Engineer: The target is a bacterial DUF393 domain-containing protein: MKPIQIFFYGNYLDYRLEITFYQRLKQKTPIKWIDISLRPDLLKIINKSTQEAQKTLFALDQNETLYEGLDAFCLIWETIQWLSWIPKLVRLPLVYQSCWIVYTISANMRFRLYRLRKKNHQND

The starting nanobody, numbered sequentially along its chain, is: EVQLVESGGGLVQPGGSLRLSCTTSTSISGFNSTGWYRQAPGKQRELVASIESGGSIEYADSMKGRFTISRDNARNTVFLEMNNLTTEDTAVYYCNAIIRLGPRRYRLYWGQGTQVTVSS

Here is the predicted structure of the unmutated complex.
Amino acid sequence: MKPIQIFFYGNYLDYRLEITFYQRLKQKTPIKWIDISLRPDLLKIINKSTQEAQKTLFALDQNETLYEGLDAFCLIWETIQWLSWIPKLVRLPLVYQSCWIVYTISANMRFRLYRLRKKNHQND
Amino acid sequence: EVQLVESGGGLVQPGGSLRLSCTTSTSISGFNSTGWYRQAPGKQRELVASIESGGSIEYADSMKGRFTISRDNARNTVFLEMNNLTTEDTAVYYCNAIIRLGPRRYRLYWGQGTQVTVSS
Repeated sequence: MKPIQIFFYGNYLDYRLEITFYQRLKQKTPIKWIDISLRPDLLKIINKSTQEAQKTLFALDQNETLYEGLDAFCLIWETIQWLSWIPKLVRLPLVYQSCWIVYTISANMRFRLYRLRKKNHQND
Repeated sequence: EVQLVESGGGLVQPGGSLRLSCTTSTSISGFNSTGWYRQAPGKQRELVASIESGGSIEYADSMKGRFTISRDNARNTVFLEMNNLTTEDTAVYYCNAIIRLGPRRYRLYWGQGTQVTVSS
């Protein structure tokens, strides 16, 4: 069975913790987790830049449909047996719009905090 | 549904040239991007060249100066001109198109591929 592919920026601690949690759960379909901080060359397959992947998550399904942001998370949740109910709630009218706004604010804050930390950080 | 048909592959000697063509079933002026990828046996598919909707072109570093991508919007065709070929360029070459389905959704389309073999 062809796996779905998840492109994430692994330098974000919250992503690493969340993905580790999902990897322990039963998956309906195999998931290939691609850390673009380690393999930025793989982003070229979906024609996306590293900066775009620092701002949001991308997911490629079995039908070559590429999702970004909240929709990418919904794909992950649909694939995990115990979480497959979550996208059904998220896609309700008004609920989706509210979740999208919250996601967008959170993603922008994460990106801004990452840039501020990098700006102040000495190379370790 | 978008159909991509590659042509122009074949056998060529080292140092030779080939021109690949990719004809699409719909207007390429509406694509978010289009381009060429290749996959050698046992290797990952890799970018060769791409053209974005704004006309921006990207080449893989190893192909700069040898390969040229272009498009003919009137004929719905994307070209890849390959010069100074080496045996390391032997691969199946795939045409790719990316189409925007919605605000945060895209669909990737691939052709069937055309074989390029560089050997003496």

Analyst: Every structure and effect on binding described here comes from computation, not experiment.

Engineer: What does R105K+R107Q do in the binder's CDR3 loop?

Analyst: Predicted affinity rises, and this mutant becomes the template for further edits. Lys105 keeps arginine's contact with target Tyr67 and adds Thr65. Gln107 gives up packing against target Glu64, but still hydrogen-bonds to Thr65 and now also to the backbone of Asn63 and Glu64. Binder Trp110 gains a hydrogen bond to target Glu64 too. The richer network plausibly helps, though neither edit is isolated.

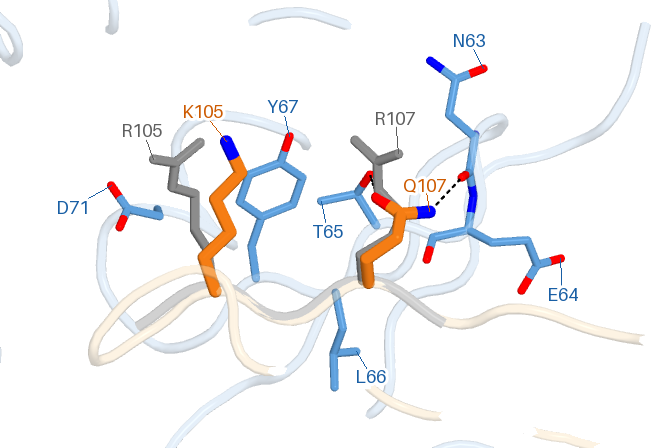
R105K+R107Q near target Asn63, Glu64, Thr65 and Tyr67, with old side chains gray, new ones orange and target residues blue. Here and below, any dashes link polar atoms that lie close in one sampled model; the text counts only contacts that most of the models share.

Engineer: And S33T+Y106H, in CDR1 and CDR3?

Analyst: That is a predicted loss, so the template stays. Thr33 hydrogen-bonds to target Asn47 just as serine does. His106 holds on to target Leu66 but loses tyrosine's packing and hydrogen bond with Lys48. The visible change is at 106, although either edit could contribute.

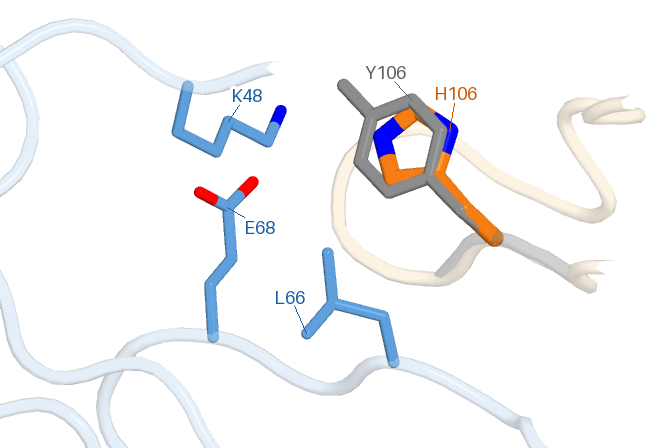
Y106H beside target Lys48, Leu66 and Glu68.

Engineer: What about Y106K+L108V, both in CDR3?

Analyst: It is far less likely to bind, by the model, and is dropped. No reliable pose emerges, so its contacts are unknown. In the template, Tyr106 lies against target Lys48 and Leu66, and binder Leu108 against target Ile46, Leu60 and Glu64. Removing a ring while shortening the leucine may sacrifice too much packing.

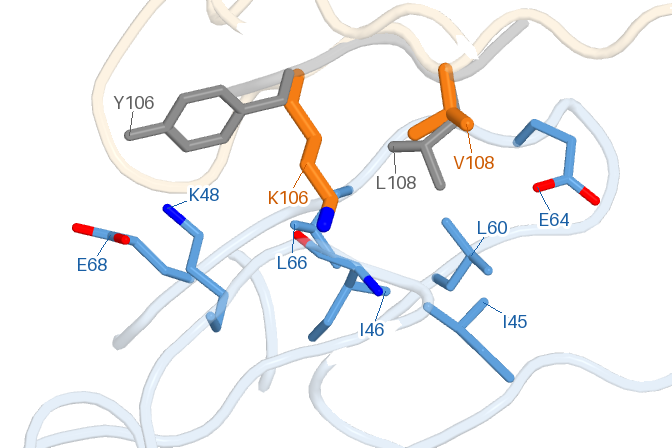
Y106K+L108V laid onto the template's pose, near target Ile46, Lys48, Leu60 and Leu66.

Engineer: How does Y106R+L108I fare at the same positions?

Analyst: Predicted affinity is about level, and the template is kept. Arg106 retains the contacts with target Leu66 but brings its positive charge close to Lys48. Ile108 packs against target Ile46, losing Leu60. Hydrogen bonds from binder Arg104 and Trp110 also disappear. The contacts don't explain why this costs so little.

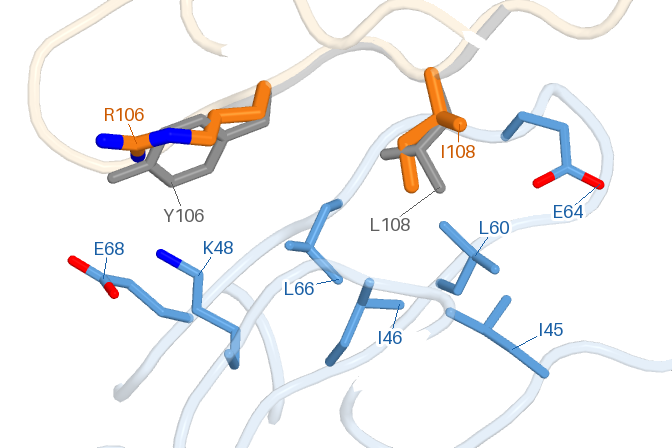
Y106R+L108I with target Ile46, Lys48, Leu60 and Leu66.

Engineer: What happens with L108F alone?

Analyst: The modelled interface deteriorates sharply, so leucine stays. Phe108 keeps leucine's contacts and even adds target Leu66, while binder Ser33 loses its hydrogen bond to target Asn47. The ring may be too bulky for this hydrophobic patch, shifting the binder. Touching more residues need not mean fitting better.

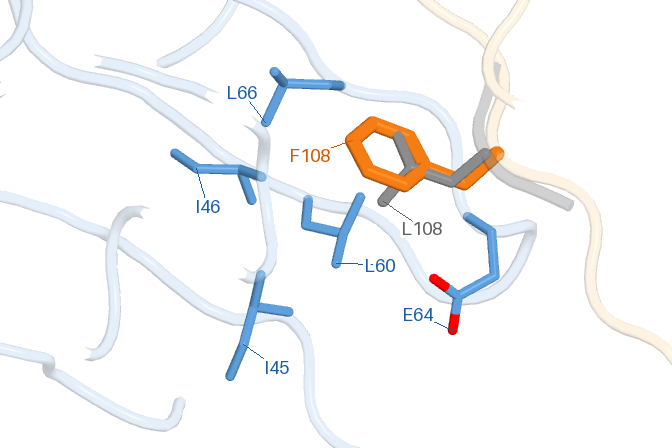
L108F among target Ile46, Leu60, Glu64 and Leu66.

Engineer: And Y106W alone?

Analyst: It gives a predicted gain and joins the template. Trp106 loses tyrosine's hydrogen bond to target Lys48, but keeps the backbone bond with Leu66 and the packing against both, while reaching Phe58 and Glu68. The larger ring system probably helps by covering more surface, and tyrosine's hydroxyl appears dispensable.

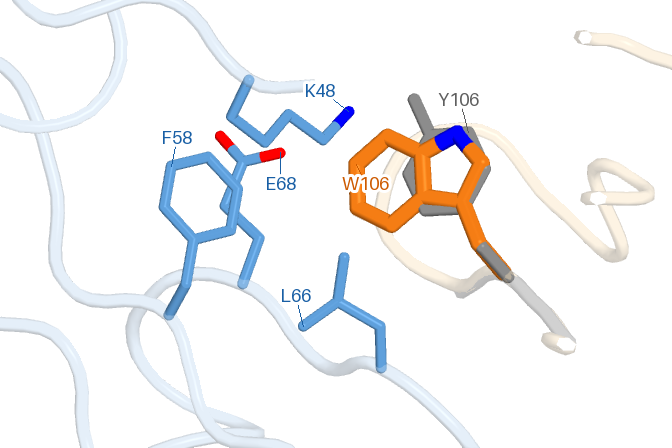
Y106W with target Lys48, Phe58, Leu66 and Glu68.

Engineer: What comes of S33N+R104T, in CDR1 and CDR3?

Analyst: Predicted binding hardly moves, and neither edit is adopted. Asn33 preserves the hydrogen bond to target Asn47. Thr104 keeps arginine's backbone bond and packing with target Glu68, trading contact with Trp100 for a hydrogen bond to Asp71. Binder Leu108 also slips off target Ile46. These changes may roughly cancel.

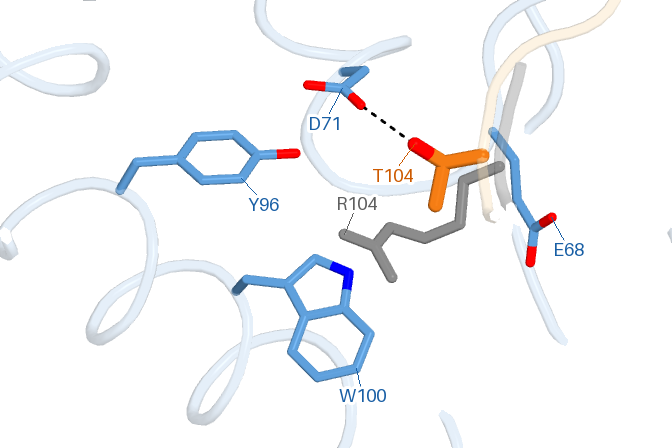
R104T near target Glu68, Asp71 and Trp100.

Engineer: Does P103T, next door in CDR3, change anything?

Analyst: The prediction is essentially unchanged, so proline remains. Both side chains only graze target Glu68, which suggests there is little interaction here to gain or lose.

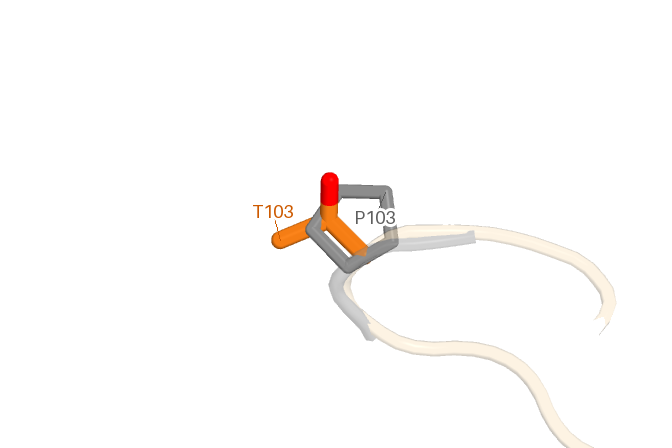
P103T, with no target residue close enough to be drawn.

Engineer: How about R104I+L108R?

Analyst: The predicted loss is large, and the mutant is set aside. The model cannot place it with confidence. The template's Arg104 contacts target Glu68 and Trp100, while its Leu108 sits against target Ile46 and Leu60. Burying a charge among those nonpolar side chains is a plausible problem, but the isoleucine's share is unknown.

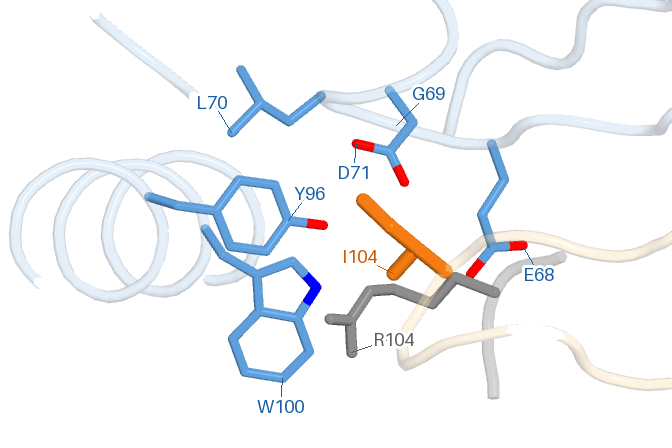
R104I near target Glu68, Asp71, Tyr96 and Trp100.

Engineer: What does R104T do by itself?

Analyst: Predicted affinity holds steady, and the template keeps arginine. Threonine again maintains the contacts with target Glu68 and exchanges Trp100 packing for a hydrogen bond to Asp71. With no other edit present, that looks like an even trade.

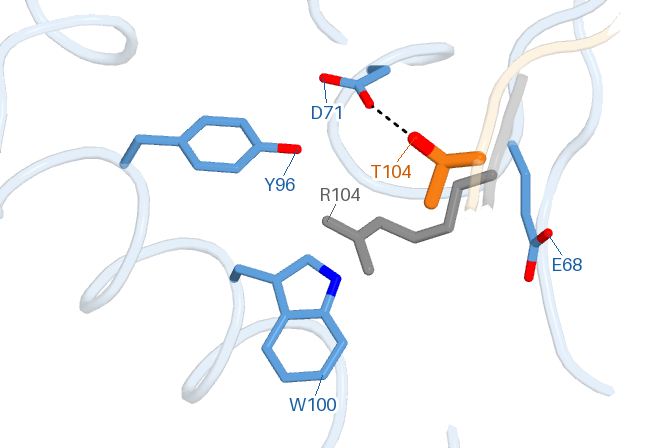
R104T with target Glu68, Asp71, Tyr96 and Trp100.

Engineer: And S33N by itself?

Analyst: It is about as likely to bind, by the model, so serine stays. Either residue hydrogen-bonds to target Asn47, suggesting that more than one small polar side chain can serve here.

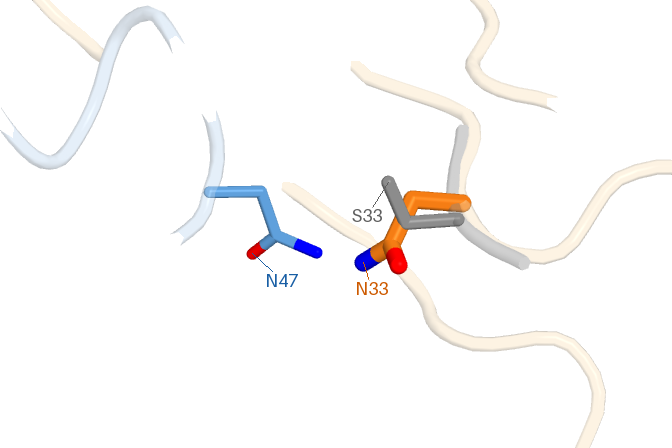
S33N beside target Asn47.

Engineer: What is the result for K105L+L108F?

Analyst: Predicted affinity falls, leaving the template as it is. Leu105 rests against target Thr65 and Tyr67 as lysine does, while Phe108 swaps target Leu60 for Leu66. Binder Ser33 and Arg104 lose their hydrogen bonds to target Asn47 and Glu68, although framework Gln44 gains one to target Lys32. Both Phe108 mutants lose the Ser33 bond, consistent with the ring displacing the binder.

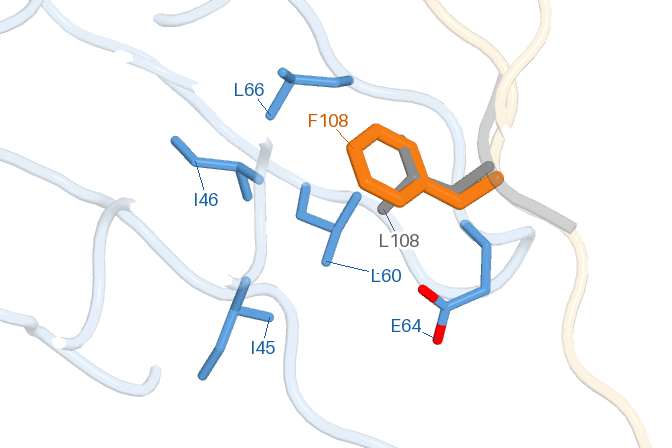
L108F near target Ile46, Leu60, Glu64 and Leu66.

Engineer: Where does K105S+Q107D lead?

Analyst: To a steep fall in predicted affinity, so it is discarded. Its pose is too uncertain to read contacts from. Serine may be too short to replace lysine against target Thr65 and Tyr67. Aspartate lacks glutamine's hydrogen-bond donor and would put a negative charge near target Glu64. Either or both could be responsible.

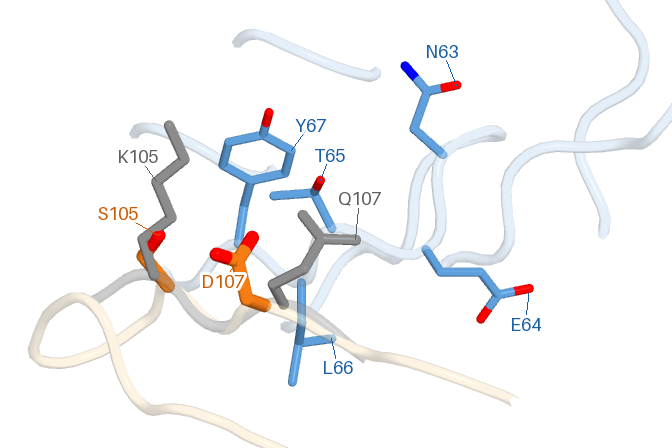
K105S+Q107D laid onto the template's pose, along target Asn63 to Tyr67.

Engineer: What about P103L+R104D?

Analyst: The modelled interface is no better or worse, and the template stands. Leu103 reaches target Trp100, where proline only brushes Glu68. Asp104 keeps the backbone bond to target Glu68 and replaces packing against Trp100 with a hydrogen bond, but sits near the acidic Glu68 and Asp71. Repulsion may offset the new contacts.

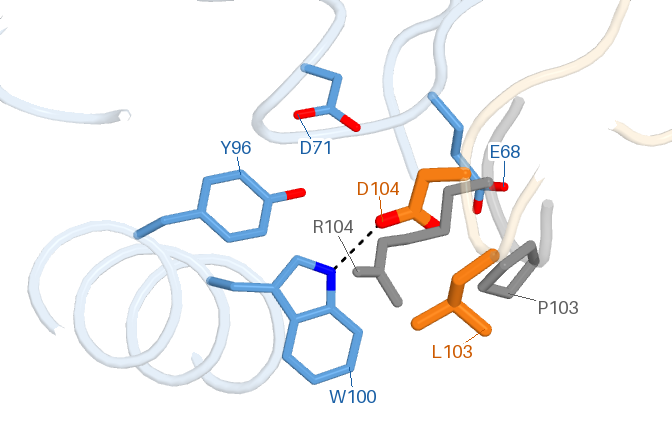
P103L+R104D near target Glu68, Asp71 and Trp100.

Engineer: How does N32E+R104H, in CDR1 and CDR3, compare?

Analyst: The modelled interface improves, and both edits enter the template. His104 retains arginine's backbone bond to target Glu68 and its packing against Glu68 and Trp100, and adds a hydrogen bond to Glu68. Binder position 32 goes from skimming target Asn47 to skimming Lys48, whose charge might attract glutamate. Histidine makes the clearer new contact, but the credit cannot be divided.

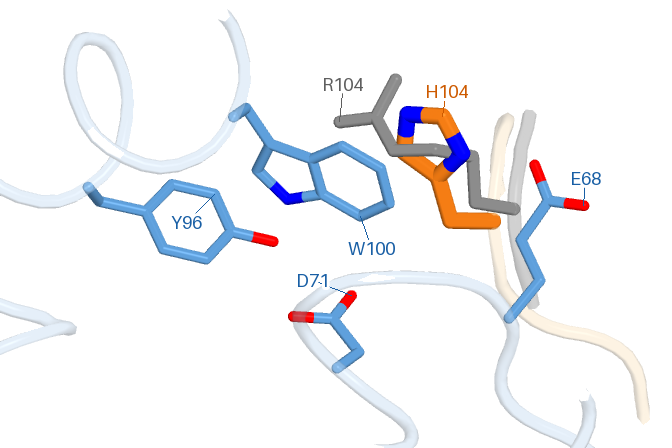
R104H with target Glu68, Asp71 and Trp100.

Engineer: What does K105V do?

Analyst: Predicted affinity stays much the same, and lysine is retained. The shorter valine loses target Thr65 but still meets Tyr67, so neither lysine's charge nor its reach seems essential.

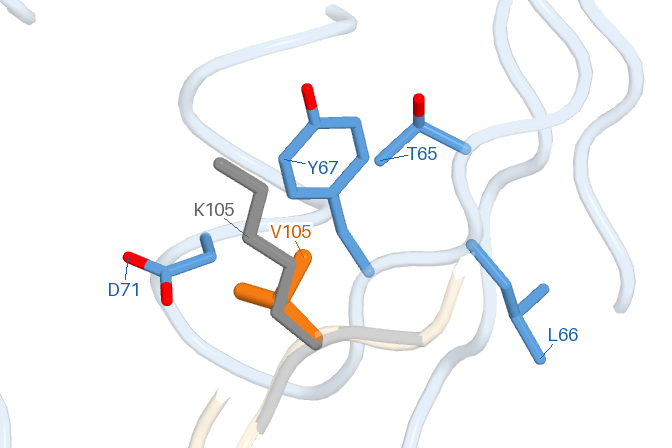
K105V beside target Thr65 and Tyr67.

Engineer: And P103D+K105L?

Analyst: There is no clear predicted gain or loss, so neither is carried forward. Asp103, like proline, scarcely meets target Glu68, and Leu105 reproduces lysine's packing against target Thr65 and Tyr67. This tolerance of leucine points further toward Phe108 as the trouble in K105L+L108F.

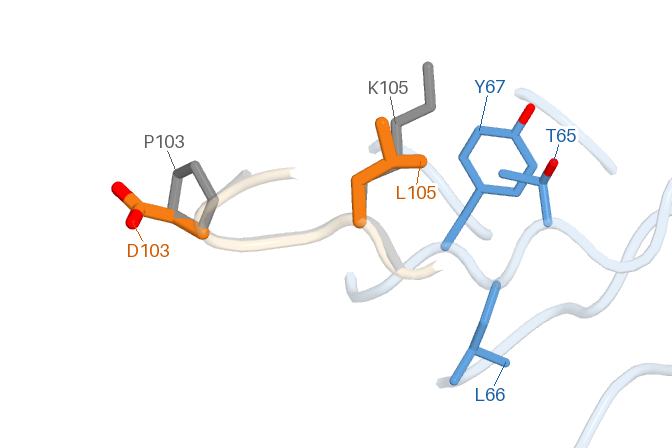
P103D+K105L with target Thr65, Leu66 and Tyr67.

Engineer: What happens with P103V+H104Q?

Analyst: This mutant is less likely to bind, by the model, and is not kept. Val103 remains as peripheral as proline. Gln104 keeps the backbone bond and packing with target Glu68 but loses histidine's extra hydrogen bond and the Trp100 contact. Binder Ser33 also loses its bond to target Asn47. These losses may add up, though neither edit is isolated.

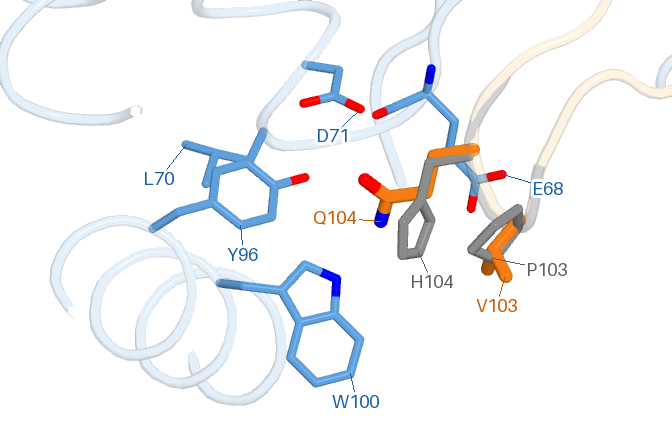
P103V+H104Q near target Glu68, Asp71 and Trp100.

Engineer: Which design is best overall?

Analyst: The one carrying N32E+R104H+R105K+Y106W+R107Q. Its predicted affinity is far above the starting nanobody's, and its interface is modelled with confidence. Its sequence is: EVQLVESGGGLVQPGGSLRLSCTTSTSISGFESTGWYRQAPGKQRELVASIESGGSIEYADSMKGRFTISRDNARNTVFLEMNNLTTEDTAVYYCNAIIRLGPHKWQLYWGQGTQVTVSS

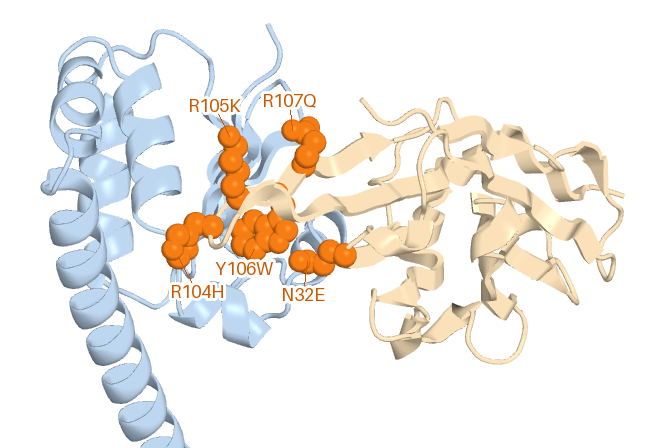
The final complex, with the target pale blue, the binder pale orange and side chains that differ from the start as orange spheres.

Engineer: So what does this target want from a binder?

Analyst: The predictions favor a CDR3 that runs along the target's strand, with binder positions 104, 106 and 108 making backbone hydrogen bonds to target Glu68, Leu66 and Glu64. At 106 they favor a broad aromatic side chain, tryptophan being the only gain traced to a single edit. At 108 they favor leucine against target Ile46 and Leu60. Glutamine at 107 and histidine at 104 supply further hydrogen bonds, though each arrives with a partner edit.

Position 105 accepts lysine, leucine or valine against target Tyr67, and 103 is fairly permissive. Outside CDR3, a small polar residue at 33 suits target Asn47. Binder Tyr37, Leu47 and Glu58 surround target Lys44, with Glu58 forming a salt bridge, but no edit tests them.

The predictions argue most directly against phenylalanine at 108. On the weaker evidence of paired edits, they also discourage arginine at 108, aspartate at 107, and lysine at 106 combined with valine at 108.